# Nanobody variants against HspQ

HspQ is a small bacterial heat shock protein. The target sequence, which may cover only one domain, was: MQQSRAKFGIGQLVRHKLFHYRGVVVDADPVFQGSPEWYEQMAQSQPPKDRPWYHVLVDNADYQTYVAERNLDLDTSGEPINHPAVELLFDDLHEGVYRRQGSIN

The site combined loops with parts of strands and a helical edge. The starting binder was a 119-residue nanobody: EVQLVESGGGLVKPGGSLRLSCAASGFTVSRGYNFWFRQAPGKEREFVSAIAPGGRTDYADSVKGRFTISRDNAKNSLYLQMNSLRAEDTAVYYCVTLFYRRGPFWEYWGQGTLVTVSS

The predicted pose of the binder on its target:
């Protein structure tokens, strides 16, 4: 079964539409993978579960979030993400996209 | 249990100042991403200000230069200093936090405190 094409890729800069924080995408799920209890507490926005959800390293924090595609915009600032995991997962920021670190092989 | 309790709302004249407080419990405020939102009658909730765990702040254009978000880690509290208040600032103000709790961020909202700016 083919998945819907995700709007954002790994290394892309994003901005949360409601909370305005910036981040970088580190993984994507084709559909919501969180708990039903978590989703019900987030019911205020009611984002679709059958569309992509993203794991995002949050700028100026040391943890990540899980965000529905509907709640994200592309961030066009080109500014780096200040997060300790960025140096572990990515090489450089080029034209608003982080390049994943290559294989160690 | 996470709780956020706002206080400090009230009636103030245009041009006046008011300081809102948000007492947090059940988490450490410096580890959360903390916000003030507001909702005027008949309108949707609107972003006002944020302070990141690392201390970086952000503001809506409509309040920039007039409002200041801050936190006091010893009191586990978030504040919003509001200066040069205008009638358009009339709203219920909410303290909001996103913080890590096994897996994704969790979103918690306070009950709100009313600010009325009126002659």
């Amino acid at each position: 079964m083919q998945q819907s094409r995700a709007k954002f890729g790994i290394g892309q800069l994003v901005r949360h539409k409601l909370f305005h924080y910036r981040g970088v995408v580190v993984d994507a799920d084709p559909v919501f993978q969180g708990s039903p209890e978590w989703y019900e507490q987030m019911a205020q926005s009611q984002p679709p579960k059958d569309r992509p959800w993203y794991h995002v390293l949050v700028d100026n924090a040391d943890y990540q979030t899980y965000v529905a595609e509907r709640n994200l915009d592309l961030d066009t600032s080109g500014e780096p993400i200040n997060h300790p995991a960025v140096e572990l997962l990515f090489d450089d920021l080029h034209e608003g996209v982080y390049r994943r670190q290559g294989s160690i092989n | 249990e996470v709780q956020l309790v706002e206080s400090g709302g009230g009636l103030v004249k245009p041009g006046g100042s008011l300081r809102l407080s948000c007492a947090a419990s059940g988490f450490t405020v410096s580890r959360g991403y903390n916000f003030w939102f507001r909702q005027a009658p008949g309108k949707e909730r609107e972003f006002v200000s944020a302070i990141a765990p690392g201390g970086r702040t952000d503001y809506a254009d409509s309040v920039k230069g007039r409002f200041t978000i801050s936190r006091d880690n010893a009191k586990n509290s978030l504040y919003l200093q509001m200066n040069s208040l205008r009638a358009e600032d009339t709203a219920v103000y909410y303290c909001v936090t996103l913080f890590y709790r096994r897996g994704p961020f969790w979103e918690y909202w306070g009950q709100g405190t009313l600010v009325t700016v009126s002659s």

Numbering runs sequentially along each chain and follows no antibody scheme. The target offered a largely hydrophobic patch (L18, F19, Y21, V58), a loop from D59 to Y63 leading toward T65, and the helical residues W38, Q41 and M42. All structures and effects on binding were computed by a prediction model, not measured.

## Y33T and G54E

The starting nanobody was the first working design. Its Y33, in CDR1, lay against target Y21 and V58, while G54, in CDR2, shared a backbone hydrogen bond with target N60. The mutant was far less likely to bind, by the model, which could not place it reliably. Losing the ring or adding a charge near target D59 could have been responsible.

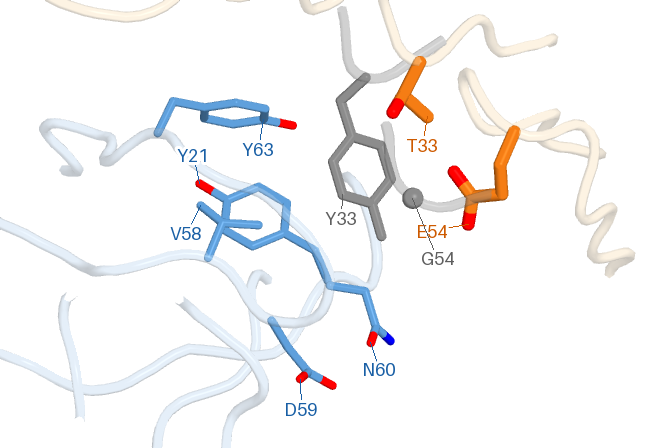
Y33T and G54E near target Y21, V58 and N60, with old side chains gray, new ones orange and target residues blue. These views use one predicted model apiece and draw its polar contacts as dashes; some don't hold up in repeat predictions, and the text doesn't count them.

## L98D

L98, in CDR3, rested on target F19 and Y21. The predicted effect was strongly negative, and no dependable arrangement of the complex emerged. Burying a carboxylate against aromatic rings probably meant shedding water with little in return.

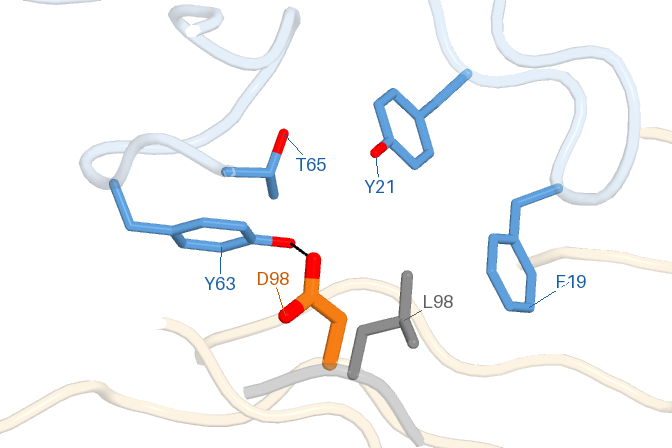
L98D with target F19, Y21, Y63 and T65.

## G54S and R56K

Both CDR2 residues met target N60, G54 through its backbone and R56 by packing. This mutant was predicted to bind much more tightly and became the working design. S54 kept the backbone bond and added packing against N60, which K56 still touched. Binder F105 gained target Y21, while binder E107 lost target M42. Replacing glycine may have steadied the loop, but neither change was tested alone.

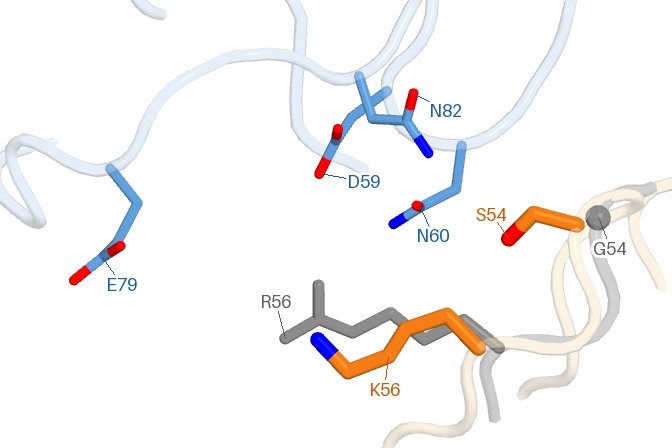
G54S and R56K beside target D59, N60, E79 and N82.

## A52S and W106Y

A52, in CDR2, touched target N60, and W106, in CDR3, leaned on target W38 and M42. Predicted binding weakened. S52 added a hydrogen bond to the N60 backbone, Y106 met target W38, Q41 and M42, and binder D58 formed a salt bridge with target R15. However, binder R31, P104 and F105 lost their respective contacts with target Y63, Y66 and Y21, which perhaps outweighed the gains.

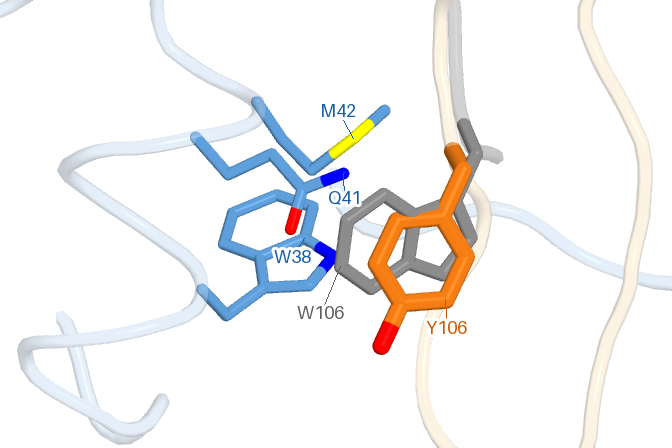
W106Y against target W38, Q41 and M42.

## F99I and F105V

In CDR3, F99 had no lasting target contact, whereas F105 touched target Y21, V58, Y63 and T65 and made a backbone hydrogen bond to T65. The prediction hardly moved, so the working design stayed. I99 also lacked a steady partner. V105 retained packing with Y63 and T65, and its backbone bond went to target W38. The ring at 105 seemed dispensable, unless the changes offset each other.

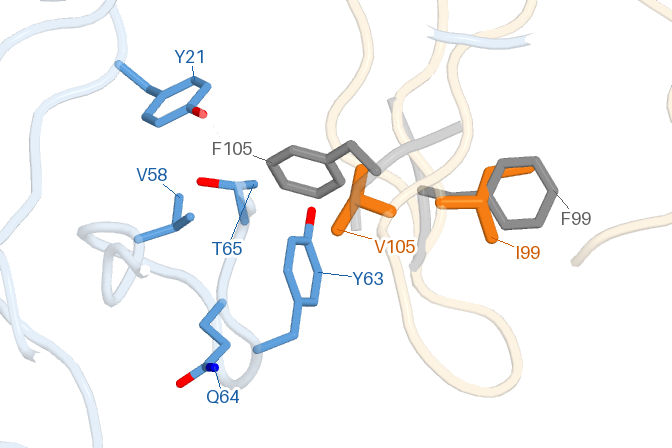
F99I and F105V with target Y21, V58, Y63 and T65.

## Y33H and V96G

Y33 sat against target Y21 and V58, and V96, in CDR3, grazed target F19. By the model, binding became far less likely. H33 traded its packing for hydrogen bonds to target Y63, G96 had no stable contact, and other contacts shifted across the site. Polar bonds may have been a poor substitute for tyrosine's packing, or glycine may have loosened the base of CDR3.

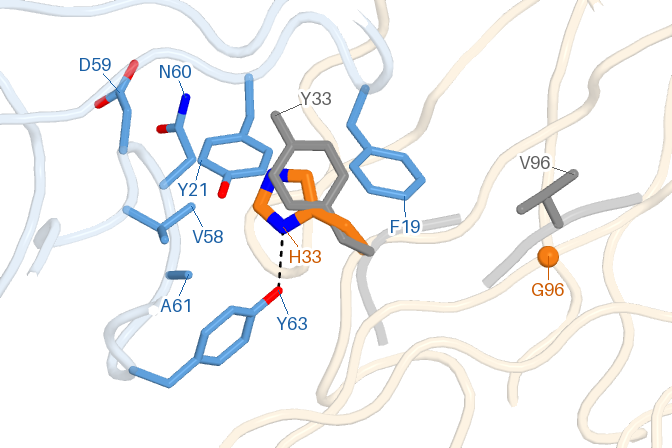
Y33H and V96G near target F19, Y21, V58 and Y63.

## Y100Q and F105V

Y100, in CDR3, contacted target Y63, and F105 spanned target Y21, V58, Y63 and T65. The predicted effect was positive, and both changes entered the working design. Q100 stayed on Y63, while V105 touched Y63 and T65 and made a backbone hydrogen bond to target W38. Binder L98 gained a backbone bond to Y63 as binder R31 lost one, and binder E107 regained target M42. Smaller side chains may have let CDR3 settle differently, though neither change was isolated.

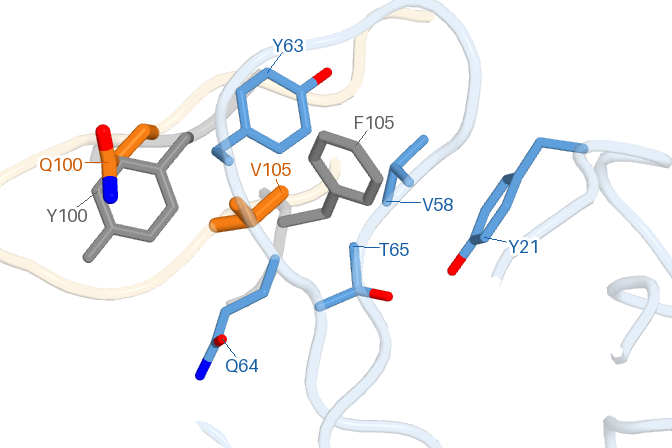
Y100Q and F105V with target Y21, V58, Y63 and T65.

## E107F

E107, in CDR3, lay against target F19 and M42. The mutant was predicted to bind much more weakly. F107 kept both partners, but binder L98 left target F19 and Y21 for T65, which binder V105 lost. The bulky ring apparently disturbed its neighbors' packing.

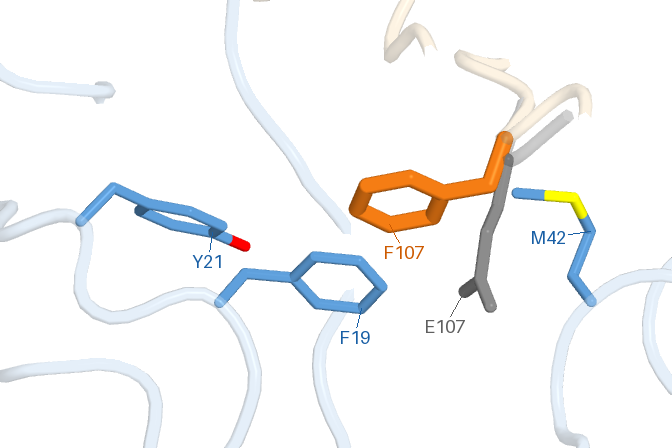
E107F beside target F19, Y21 and M42.

## S54N

S54 held target N60 through packing and hydrogen bonds, including the link between backbones. Predicted binding was about the same, and serine stayed. N54 reproduced these contacts, suggesting that either polar side chain could serve.

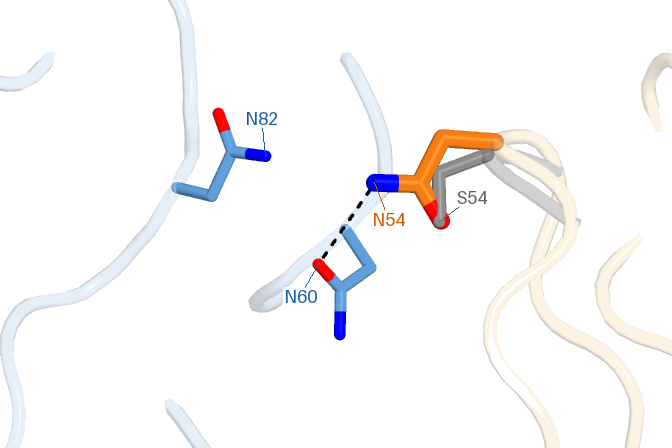
S54N with target N60 and N82.

## V96I and E107D

V96 brushed target F19, while E107 pressed against target F19 and M42. The pair had a large negative predicted effect. I96 remained marginal, and D107 scarcely reached either partner. Aspartate's shorter chain may have cost packing, although isoleucine could also have crowded the loop's base.

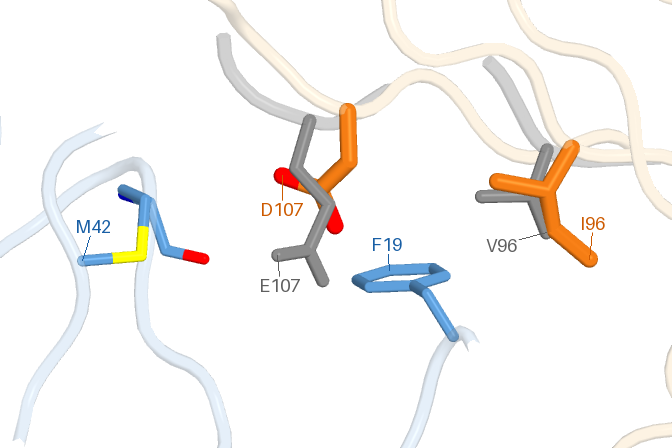
V96I and E107D near target F19 and M42.

## W106V and E107D

W106 covered target W38, Q41 and M42, and E107 adjoined target F19 and M42. This mutant was less likely to bind, by the model. V106 kept only M42, and binder Y33 and Q100 lost contacts with target Y63. Here D107 held both partners, so its reach seemed to depend on context. Reduced coverage of the helix plausibly contributed to the loss.

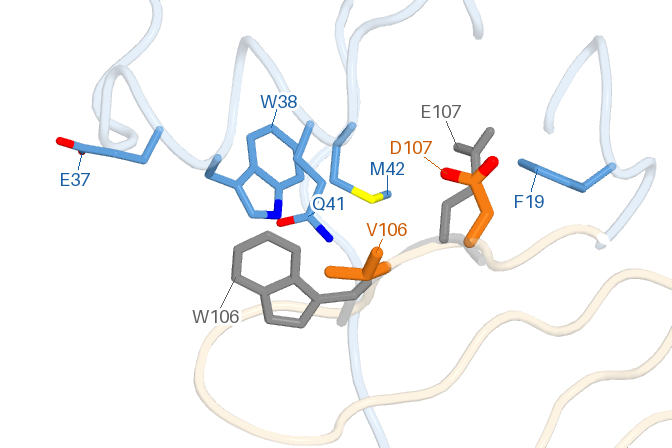
W106V and E107D with target F19, W38, Q41 and M42.

## F35M

F35, in CDR1, met target F19. Methionine was predicted to weaken binding. It still touched F19, but a flexible chain probably matched that ring less well than a flat aromatic partner did.

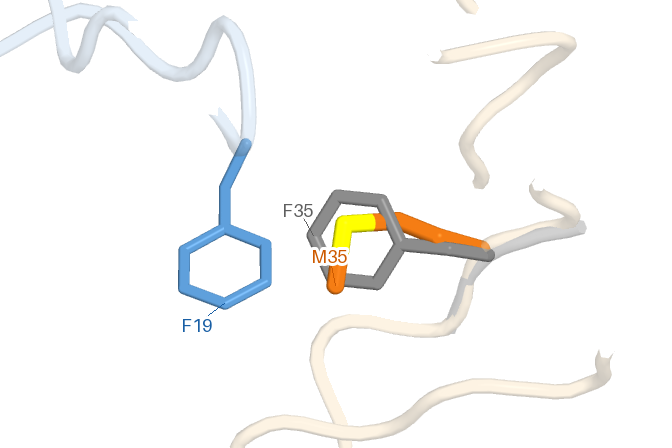
F35M beside target F19.

## P104W

P104, in CDR3, rested against target W38. The predicted effect was neutral, and proline was retained. W104 reached both W38 and target Y66, so an added contact did not ensure a gain; it may have been balanced by losing proline's rigidity.

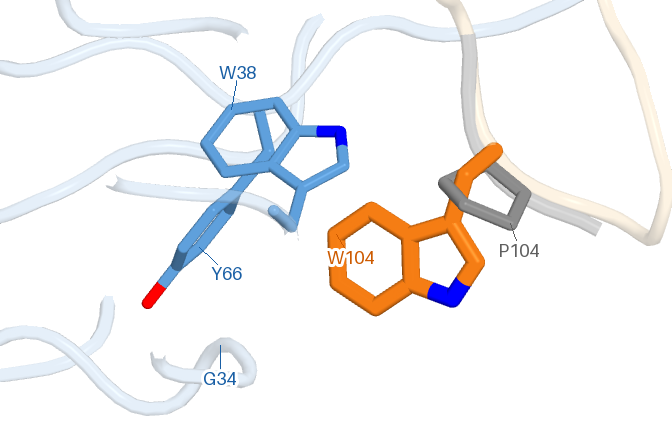
P104W with target G34, W38 and Y66.

## W106I

W106 extended across target W38, Q41 and M42. With isoleucine, the model made binding less likely. I106 kept W38 and Q41 but lost M42, presumably being too small to span the helical surface.

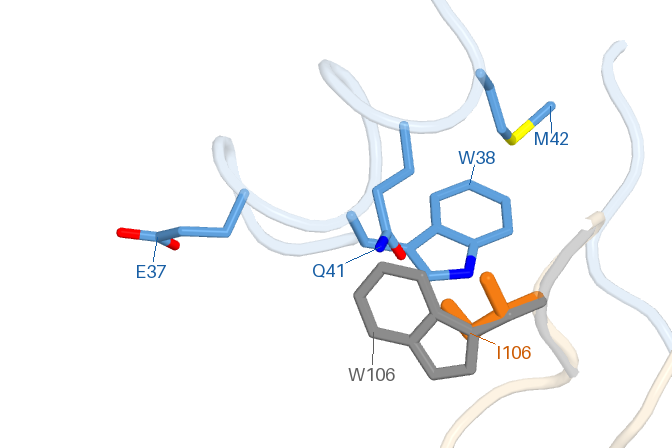
W106I near target E37, W38, Q41 and M42.

## W106L

The same tryptophan, on target W38, Q41 and M42, was next changed to leucine. The predicted effect was negative. L106 held only M42, the partner isoleucine had missed. Together, these single changes suggested that breadth mattered beyond hydrophobicity alone.

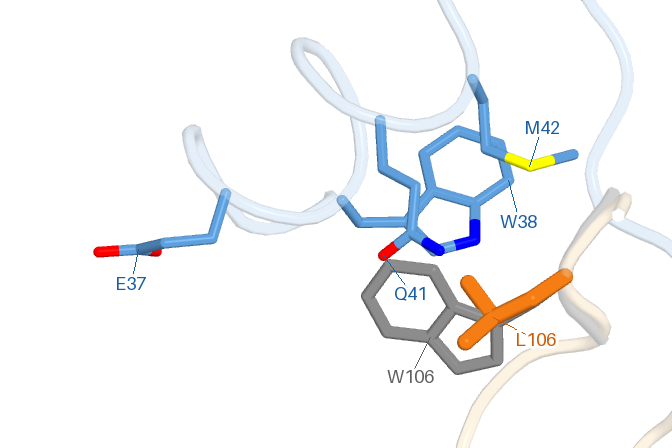
W106L near target E37, W38, Q41 and M42.

## S54R

S54 was packed against and hydrogen-bonded to target N60. The mutant was about equally likely to bind, by the model, and was not adopted. R54 preserved the backbone bond and packing, but exchanged the other N60 hydrogen bond for one to target N82. The contacts shared by serine, asparagine and arginine probably mattered most.

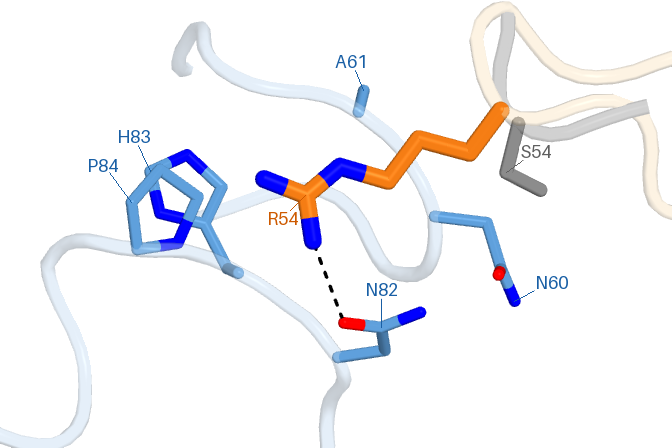
S54R with target N60, A61 and N82.

## F99V

F99 had no persistent contact with the target. The mutant was predicted to bind more tightly and became the working design. V99 only skimmed target Y63, too little to explain the gain. An effect on CDR3 shape was possible; isoleucine here had brought no gain, but was tested alongside F105V in an earlier design.

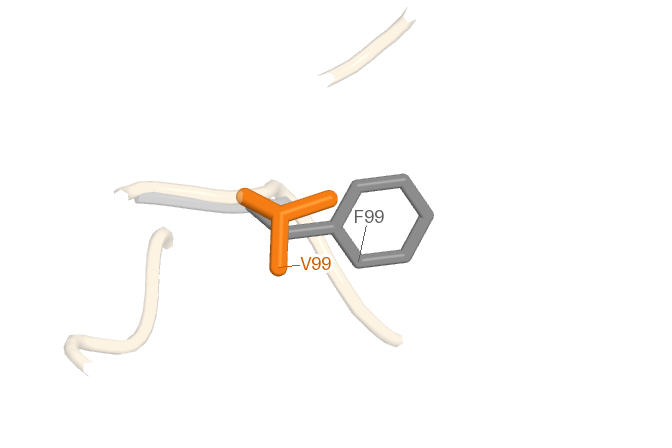
F99V, with no target residue close enough to be drawn.

## The resulting design

The best design overall carried G54S, R56K, F99V, Y100Q and F105V. It was predicted to bind much more tightly than the start, with a confidently modelled interface that included a salt bridge from binder R31 to target D62.

Its sequence was: EVQLVESGGGLVKPGGSLRLSCAASGFTVSRGYNFWFRQAPGKEREFVSAIAPSGKTDYADSVKGRFTISRDNAKNSLYLQMNSLRAEDTAVYYCVTLVQRRGPVWEYWGQGTLVTVSS

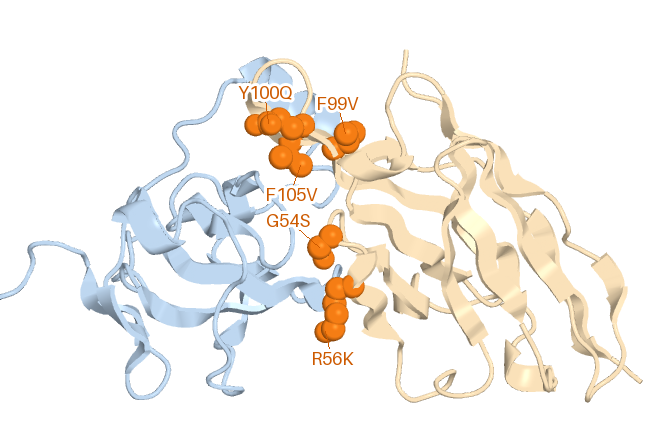
The whole final complex, with the target pale blue, the binder pale orange and side chains differing from the start as orange spheres.

## What HspQ wanted from a binder

The predictions favored aromatic and aliphatic cover for target F19, Y21 and V58. Single changes supported binder F35 and L98, while the evidence for Y33 came only from paired changes. Binder framework residues F37 and F47 also lined this patch but were never varied. At the target's helical edge, the model preferred a broad tryptophan at binder position 106, with glutamate at 107 reaching target F19 and M42.

At target N60, the favored CDR2 carried K56 and a residue at 54 that combined packing with the backbone bond; serine, asparagine and arginine served similarly. In CDR3, the predictions favored V99 and the pairing of Q100 with V105 over the original aromatics.

The binder changes to avoid, by the model, were a negative charge at 98, methionine at 35, smaller aliphatic residues at 106 and a bulky ring at 107. Every pair that replaced Y33 or shortened E107 was also predicted to bind more weakly.